Researcher: The target is the sulfur carrier protein ThiS from Desulfobulbales: MEIYINGKPEETGPSNIHQLVDKKGLKADSLVVELNRQIIKQTQWHEVHLQDGDRLELLSFVGGG

The starting antibody Fv is: VH: QVQLQQSGPRLVRPSQTLSLTCAISGDSVSTDGDIWSWIRQSPSRGLEWLGRTIYVDKWFNDYAVSVKSRITVNPDTSRNQFTLQLNSVTPEDTALYYCARFRLNEGQDYFDYWGQGTLVTVSS VL: QSALTQPASVSGSPGQSITISCTGTSSNIGSEDYVSWYQQHPDKAPKVLLYDVSERPSGVSSRFSGSKSGNTASLTISGLQAEDQADYHCSSADDHMSWVFGGGTKLTVL

Backbone model:
């Protein structure tokens, strides 16, 4: 499926937000995630599955938390 | 009515730390998804975003690459304010400093409320 | 050195239309539709005119319109009025969801 991450298209297989973050090697404690203009809290990342055409904004923070 | 009220010194000597405060009324610094930013303005560089803090179940910070080695932005929930600290200032840090709010959860992708501005001069 | 390039000044006569450009890169204006424009009168903080390229907040005149093509965003002001004389700043999210600004454009209404 094709999704958009920070405005750039990417091909990915079936995934939830947690799996996507892990596959990209990103540090969960440094991210705020917005899916289709809605903040998705880290406790919900396992529950939220990506769909074709989804727009994901990954806001990276230094020293998060 | 949201209002941002700035305070802090107007003159700072080179190598010292610039410290500014932005007091918030009509909103909380810890409102989930509200981003609190510092932006400065100079004739030569125009508007320049410096850094931000946001609360989403915990506090996150982010800083512009140009200043990230010298900057700290701190929320203070007990006083409902946030601060800027910029270390080791030089005359190139002379600027009009603004605090501003940005709301992630509203689908309105702009800085909607700004402080009144604080002109800081860095000079010997 | 601003991340986004704007003309330093533009001018127009009352009743005319003018356009202010804002050119960035594929890493900001070219990748995201998070472009905003701010009006700033002397000794005042900036005030938003447009966001998400072309959206107007409540209370902003329909004389202000926006568009984007490739790496260039544009603000058009129709029916120029004396109070439109001000500085205009563009801003865009980049591909890290940080924000960058243009150098500003001074509009003179003759």
């Amino acid at each position: 499926m094709e999704i958009y991450i920070n405005g750039k298209p990417e091909e990915t297989g079936p995934s939830n937000i947690h799996q996507l973050v892990d596959k990209k090697g990103l540090k969960a404690d440094s991210l705020v995630v917005e899916l289709n203009r809605q903040i998705i809290k880290q406790t919900q990342w396992h529950e939220v599955h990506l769909q074709d055409g989804d727009r994901l904004e990954l806001l990276s923070f230094v020293g998060g938390g | 009515q949201v209002q941002l009220q700035q305070s802090g010194p107007r003159l700072v000597r080179p190598s010292q730390t610039l410290s500014l405060t932005c007091a918030i009324s009509g909103d909380s610094v810890s409102t989930d998804g509200d981003i609190w930013s510092w932006i400065r303005q100079s004739p030569s560089r125009g508007l320049e975003w410096l850094g931000r803090t946001i609360y989403v179940d915990k506090w996150f910070n982010d800083y512009a690459v140009s200043v990230k080695s010298r900057i700290t932005v701190n929320p203070d929930t007990s006083r409902n304010q946030f601060t800027l600290q910029l270390n080791s200032v030089t005359p190139e840090d002379t600027a009009l400093y603004y605090c501003a709010r940005f709301r992630l959860n509203e689908g309105q992708d702009y800085f909607d409320y700004w402080g009144q501005g604080t002109l800081v001069t860095v000079s010997s | 050195q601003s991340a986004l390039t704007q003309p330093a000044s533009v001018s127009g006569s009352p009743g005319q239309s003018i356009t202010i450009s804002c050119t960035g890169t594929s890493s900001n204006i070219g990748s995201e539709d998070y472009v905003s424009w701010y009006q700033q009168h002397p000794d005042k903080a900036p005030k938003v005119l447009l966001y998400d390229v072309s959206e107007r907040p409540s209370g902003v005149s329909s004389r202000f319109s926006g568009s984007k093509s490739g790496n260039t965003a544009s603000l058009t002001i129709s029916g120029l009025q004396a109070e439109d004389q001000a500085d205009y700043h563009c801003s865009s999210a980049d591909d890290h969801m940080s924000w960058v600004f243009g150098g500003g454009t001074k509009l003179t209404v003759l």

Where do they meet?

Modeller: On the target's strands around V32, E34, E57 and L59, and on loops including N6, R37, I39, K41 and F61. Antibody residues are marked HC or LC for heavy or light chain, and are numbered sequentially along each; unmarked residues are the target's. All structures and binding effects here are computed predictions, not laboratory measurements.

Researcher: What do HC L104V and LC M97G do together?

Modeller: HC L104 rests against I39 and L59, and LC M97 against E57 and L59. Predicted affinity decreases relative to the start. No reliable pose emerges, but both shorter residues probably leave hydrophobic surface uncovered.

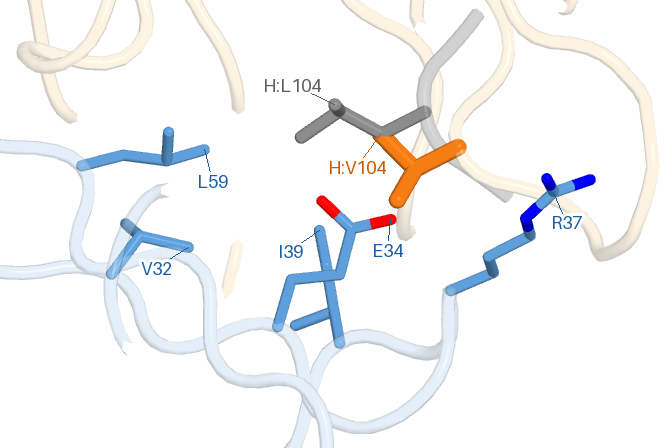
HC L104V near I39 and L59, with the old side chain gray, the new one orange and target residues blue. Only one of the repeated predictions is pictured each time, with dashes for its possible hydrogen bonds; only those that persist from model to model count as bonds in the text.

Researcher: And HC D32Q with HC V56W?

Modeller: HC D32 forms a salt bridge with K41, while HC V56 touches V32 and I39. The calculation strongly disfavors this variant and cannot place it confidently. Lost charge or crowding by tryptophan could be responsible.

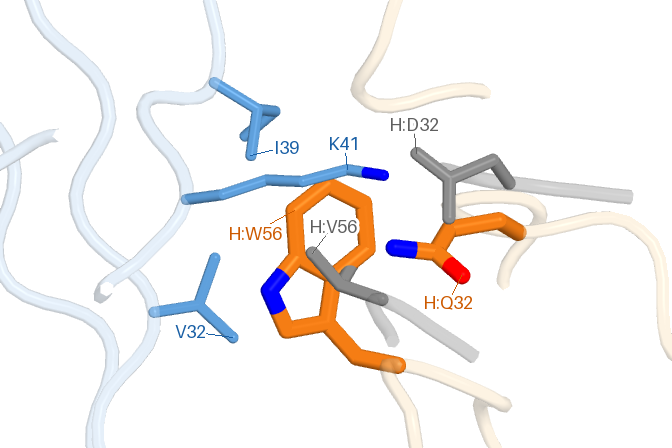
HC V56W and HC D32Q with V32, I39 and K41.

Researcher: What about HC D57T with HC L104P?

Modeller: HC D57 also pairs with K41, and HC L104 covers I39 and L59. Predicted affinity decreases sharply, and the pose is uncertain. Threonine lacks the charge and proline may distort the loop, so either could contribute.

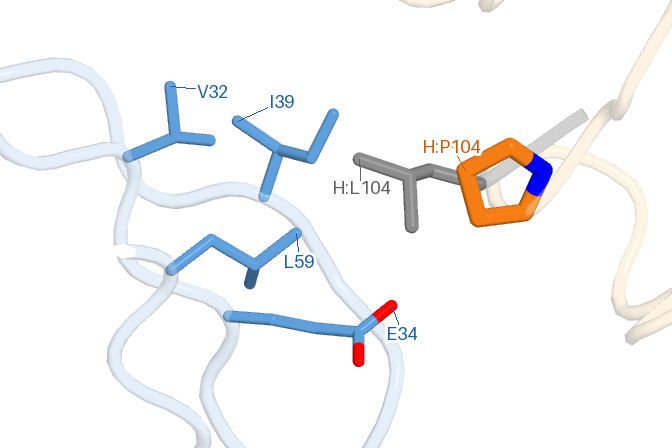
HC L104P laid onto the earlier pose, near I39 and L59.

Researcher: How does HC D109Y fare?

Modeller: The aspartate forms a salt bridge with R37. Its replacement is strongly favored by the calculation, giving the best design so far. Tyrosine lies against R37 and E34 and hydrogen-bonds to E34. It probably suits this mixed-charge patch because it engages both residues, whereas an acid could repel E34.

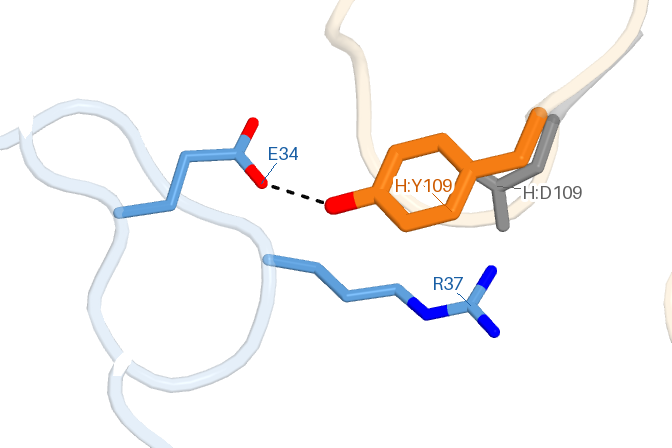
HC D109Y beside E34 and R37.

Researcher: Suppose LC E32R and LC S98R are added to that.

Modeller: LC E32 touches N6 and G7, close to the similarly charged E57; LC S98 has no stable contact. Predicted affinity increases, and both replacements carry forward. LC R32 forms a salt bridge with E57 and hydrogen-bonds to the N6 backbone, while LC R98 finds no steady partner. Turning repulsion into attraction plausibly helps, though neither replacement is isolated.

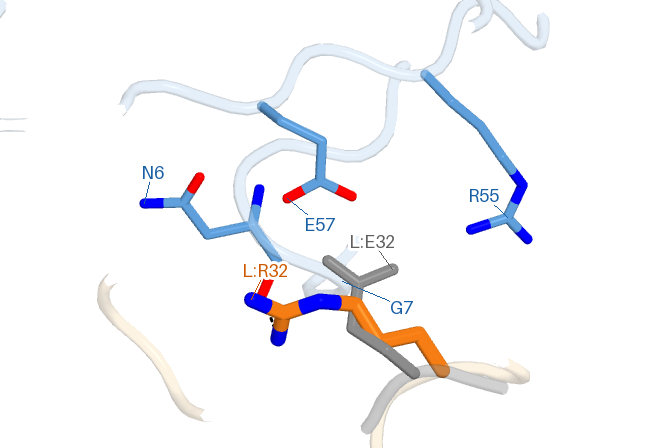
LC E32R with N6, G7 and E57.

Researcher: What happens with HC N105Q and LC M97W?

Modeller: HC N105 touches I39, and LC M97 touches E57 and L59. The variant is about level with the best design so far and is not kept. Glutamine retains I39, and tryptophan hydrogen-bonds to E57, but LC R32 loses its salt bridge there, perhaps cancelling the gain.

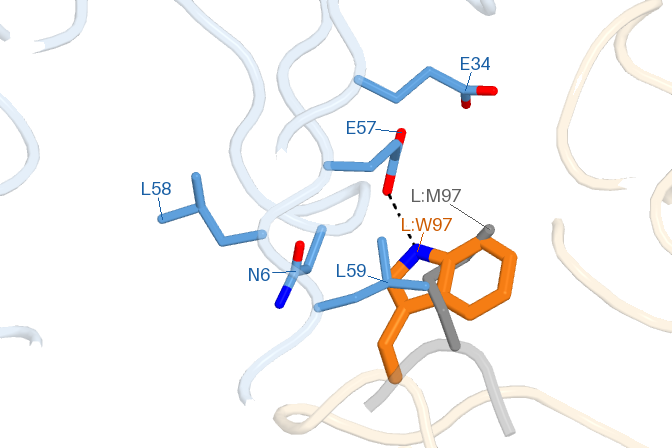
LC M97W near N6, E57 and L59.

Researcher: And HC F60V alone?

Modeller: The phenylalanine sits against S30, V32 and F61. Valine is disfavored by the calculation. It keeps S30 and V32 and reaches S60, but loses F61, as do HC I54 and HC D62. The large ring seems to help seat F61.

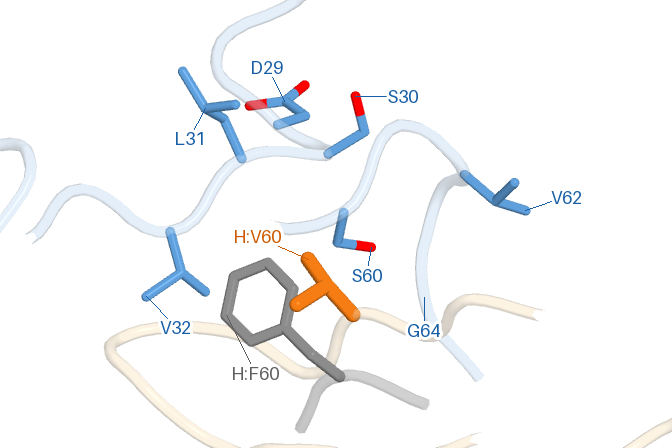
HC F60V with S30, V32 and S60.

Researcher: What of HC D32E with LC S31N?

Modeller: HC D32 pairs with K41, and LC S31 touches G7. Predicted affinity is essentially unchanged, so neither is retained. Glutamate preserves the salt bridge, suggesting that charge matters more than length. The asparagine's hydrogen bonds with G7 and R55 bring no evident gain.

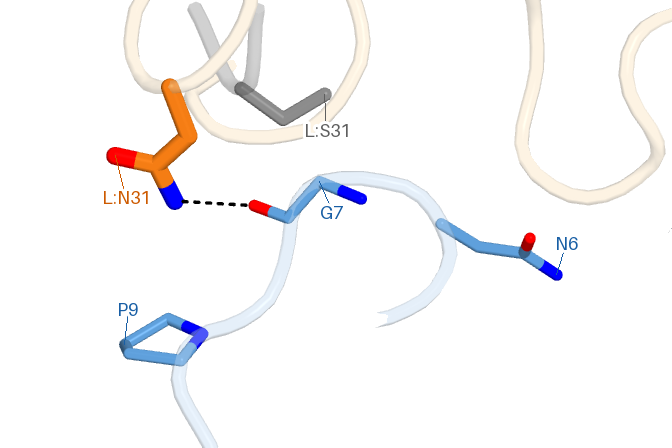
LC S31N near N6, G7 and P9.

Researcher: How about HC F60Y with HC L104V?

Modeller: HC F60 meets S30, V32 and F61; HC L104 now meets E34, I39 and L59. The calculation disfavors the pair. Tyrosine loses S30, valine loses L59, and the LC R32 salt bridge disappears. A looser fit is plausible, with the blame unresolved between them.

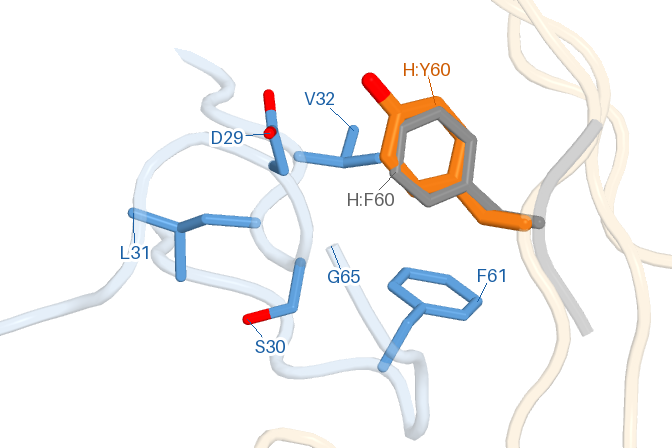
HC F60Y with S30, V32 and F61.

Researcher: And HC Q108L with LC S31N?

Modeller: HC Q108 has no lasting contact, while LC S31 lies against G7. The prediction hardly moves, and the best design so far stands. Leucine also finds no partner. Asparagine touches Y4 and bonds with G7 and R55, again to little apparent effect.

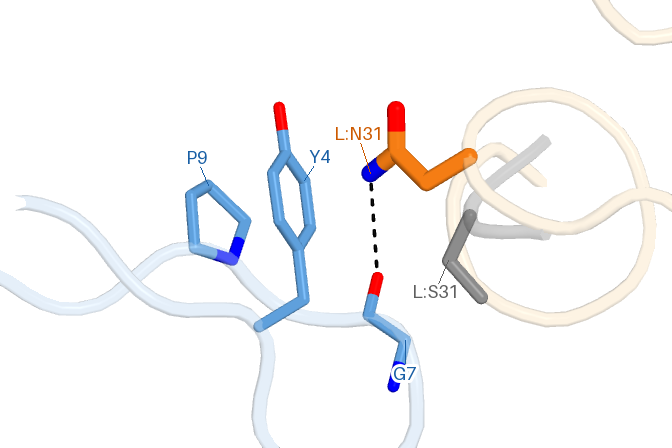
LC S31N near Y4 and G7, with the old binder laid onto the new pose.

Researcher: What do HC F60D and LC M97D give?

Modeller: HC F60 covers S30, V32 and F61, and LC M97 covers E57 and L59. There is a large decrease in predicted affinity. The pose shifts, with HC D60 retaining only F61, and LC D97 touching L59 and the S60 backbone. Burying charges against hydrophobic surface is probably costly.

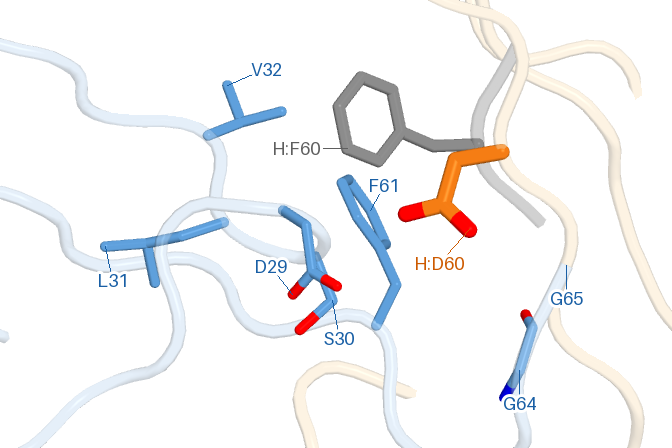
HC F60D near S30, V32 and F61.

Researcher: And HC R52M with HC N61I?

Modeller: HC R52 only grazes L59 and F61, as HC N61 does F61, G64 and G65. Predicted affinity stays about the same, and neither carries forward. Methionine meets F61 and isoleucine makes a backbone hydrogen bond with V62, but losses elsewhere, including the salt bridge from LC D95 to K8, may offset this.

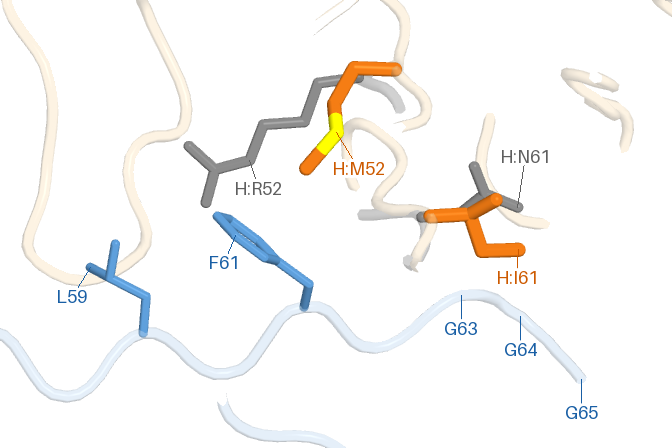
HC N61I and HC R52M with L59, F61 and G63.

Researcher: What does LC R32Y do?

Modeller: The arginine touches N6 and G7, bonds to the N6 backbone and pairs with E57. With tyrosine, predicted affinity decreases. The ring keeps the packing but neither polar interaction, a loss that seems uncompensated in this pose.

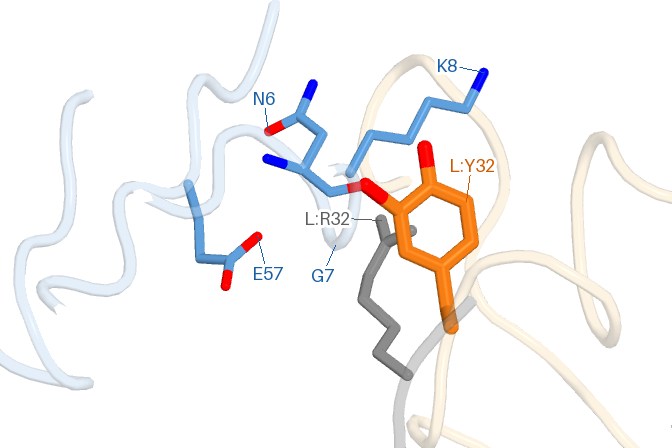
LC R32Y beside N6, G7 and E57.

Researcher: How about HC R52Y with LC R32N?

Modeller: HC R52 skims L59 and F61, while LC R32 engages N6, G7 and E57. The variant is favored by the calculation and becomes the best design so far. The pose shifts: HC Y52 and HC L104 settle against F61, and HC E106 and HC G107 make backbone hydrogen bonds with R37. LC N32 merely brushes N6. The new arrangement apparently outweighs the lost salt bridge, though neither replacement can be credited alone.

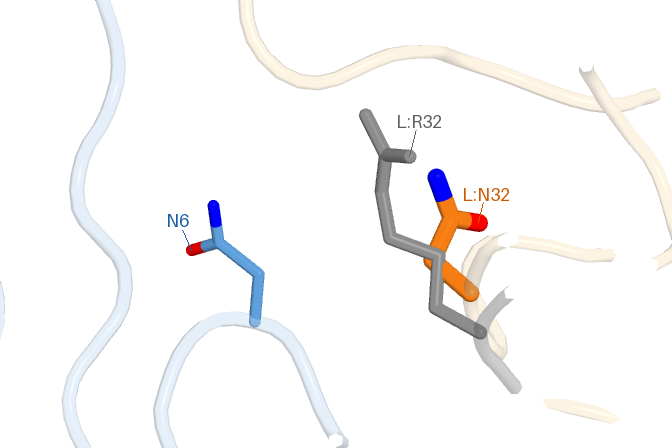
LC R32N near N6, with the old binder laid onto the new pose.

Researcher: From there, what about HC E106Y with LC S31V?

Modeller: HC E106 bonds backbone to backbone with R37, and LC S31 lightly touches N6 and K8. The calculation disfavors this combination. Valine gains contact with G7 and K8, but both HC Y106 and HC G107 lack the bonds to the R37 backbone, which may explain the decline.

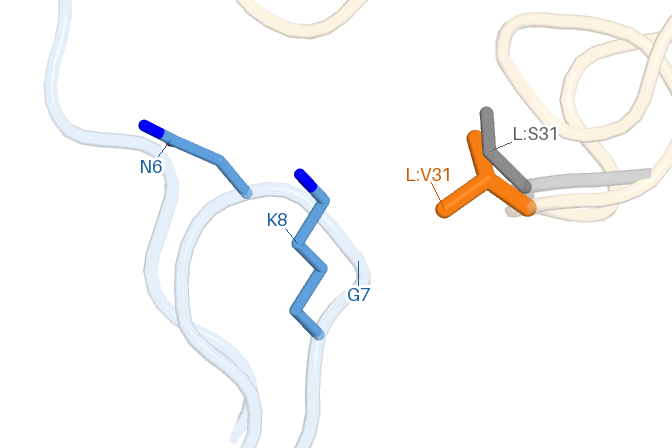
LC S31V near G7 and K8, with the old binder laid onto the new pose.

Researcher: And HC D32S with LC R98N?

Modeller: HC D32 pairs with K41, and LC R98 just reaches V62. Predicted affinity decreases steeply. Neither new residue holds a contact, and the bonds to the R37 backbone disappear. Losing the salt bridge is a likely cause, although LC R98N may contribute.

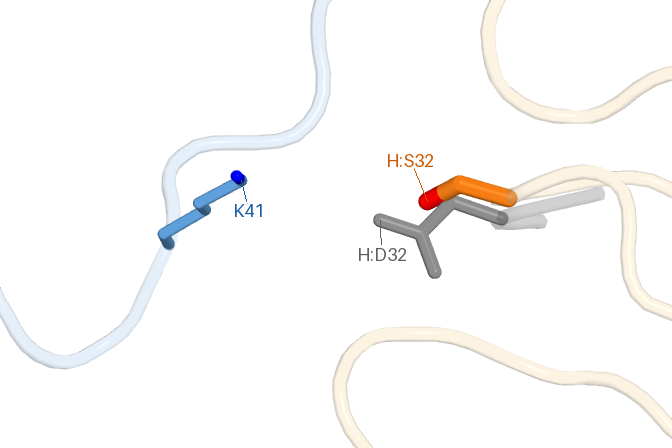
HC D32S beside K41.

Researcher: Which design comes out best overall?

Modeller: The one carrying HC R52Y, HC D109Y, LC E32N and LC S98R, with a confidently modelled interface and a large increase in predicted affinity over the start: VH: QVQLQQSGPRLVRPSQTLSLTCAISGDSVSTDGDIWSWIRQSPSRGLEWLGYTIYVDKWFNDYAVSVKSRITVNPDTSRNQFTLQLNSVTPEDTALYYCARFRLNEGQYYFDYWGQGTLVTVSS VL: QSALTQPASVSGSPGQSITISCTGTSSNIGSNDYVSWYQQHPDKAPKVLLYDVSERPSGVSSRFSGSKSGNTASLTISGLQAEDQADYHCSSADDHMRWVFGGGTKLTVL

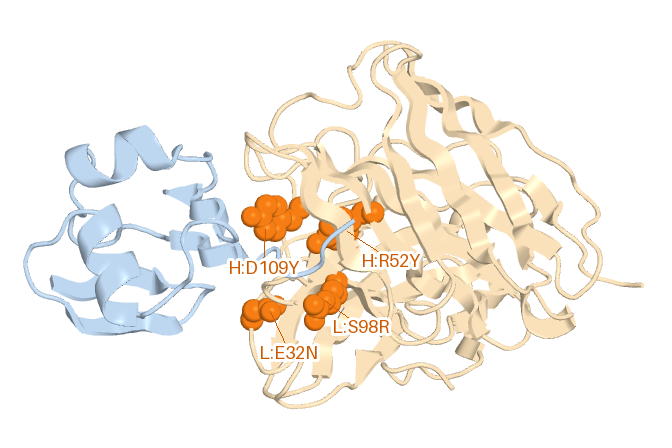
The whole complex, with the target pale blue, the binder pale orange and side chains that differ from the start as orange spheres.

Researcher: So what does this target want from a binder?

Modeller: The predictions most clearly favor tyrosine at HC 109, spanning E34 and R37, and phenylalanine at HC 60, against F61. Paired replacements also point to substantial nonpolar side chains at HC 104 and LC 97 over L59 and F61, acids at HC 32 and HC 57 facing K41, and a loop at HC 106 and HC 107 that bonds to the R37 backbone. LC 32 depends on context: arginine suits E57 in the earlier pose, but asparagine combined with HC Y52 is preferred.

The predictions argue against shrinking or charging the side chains that cover L59 and F61, or neutralizing the acids beside K41. Tryptophan at HC 56, proline at HC 104 and tyrosine at HC 106 are also suspect, though each appears only alongside another replacement.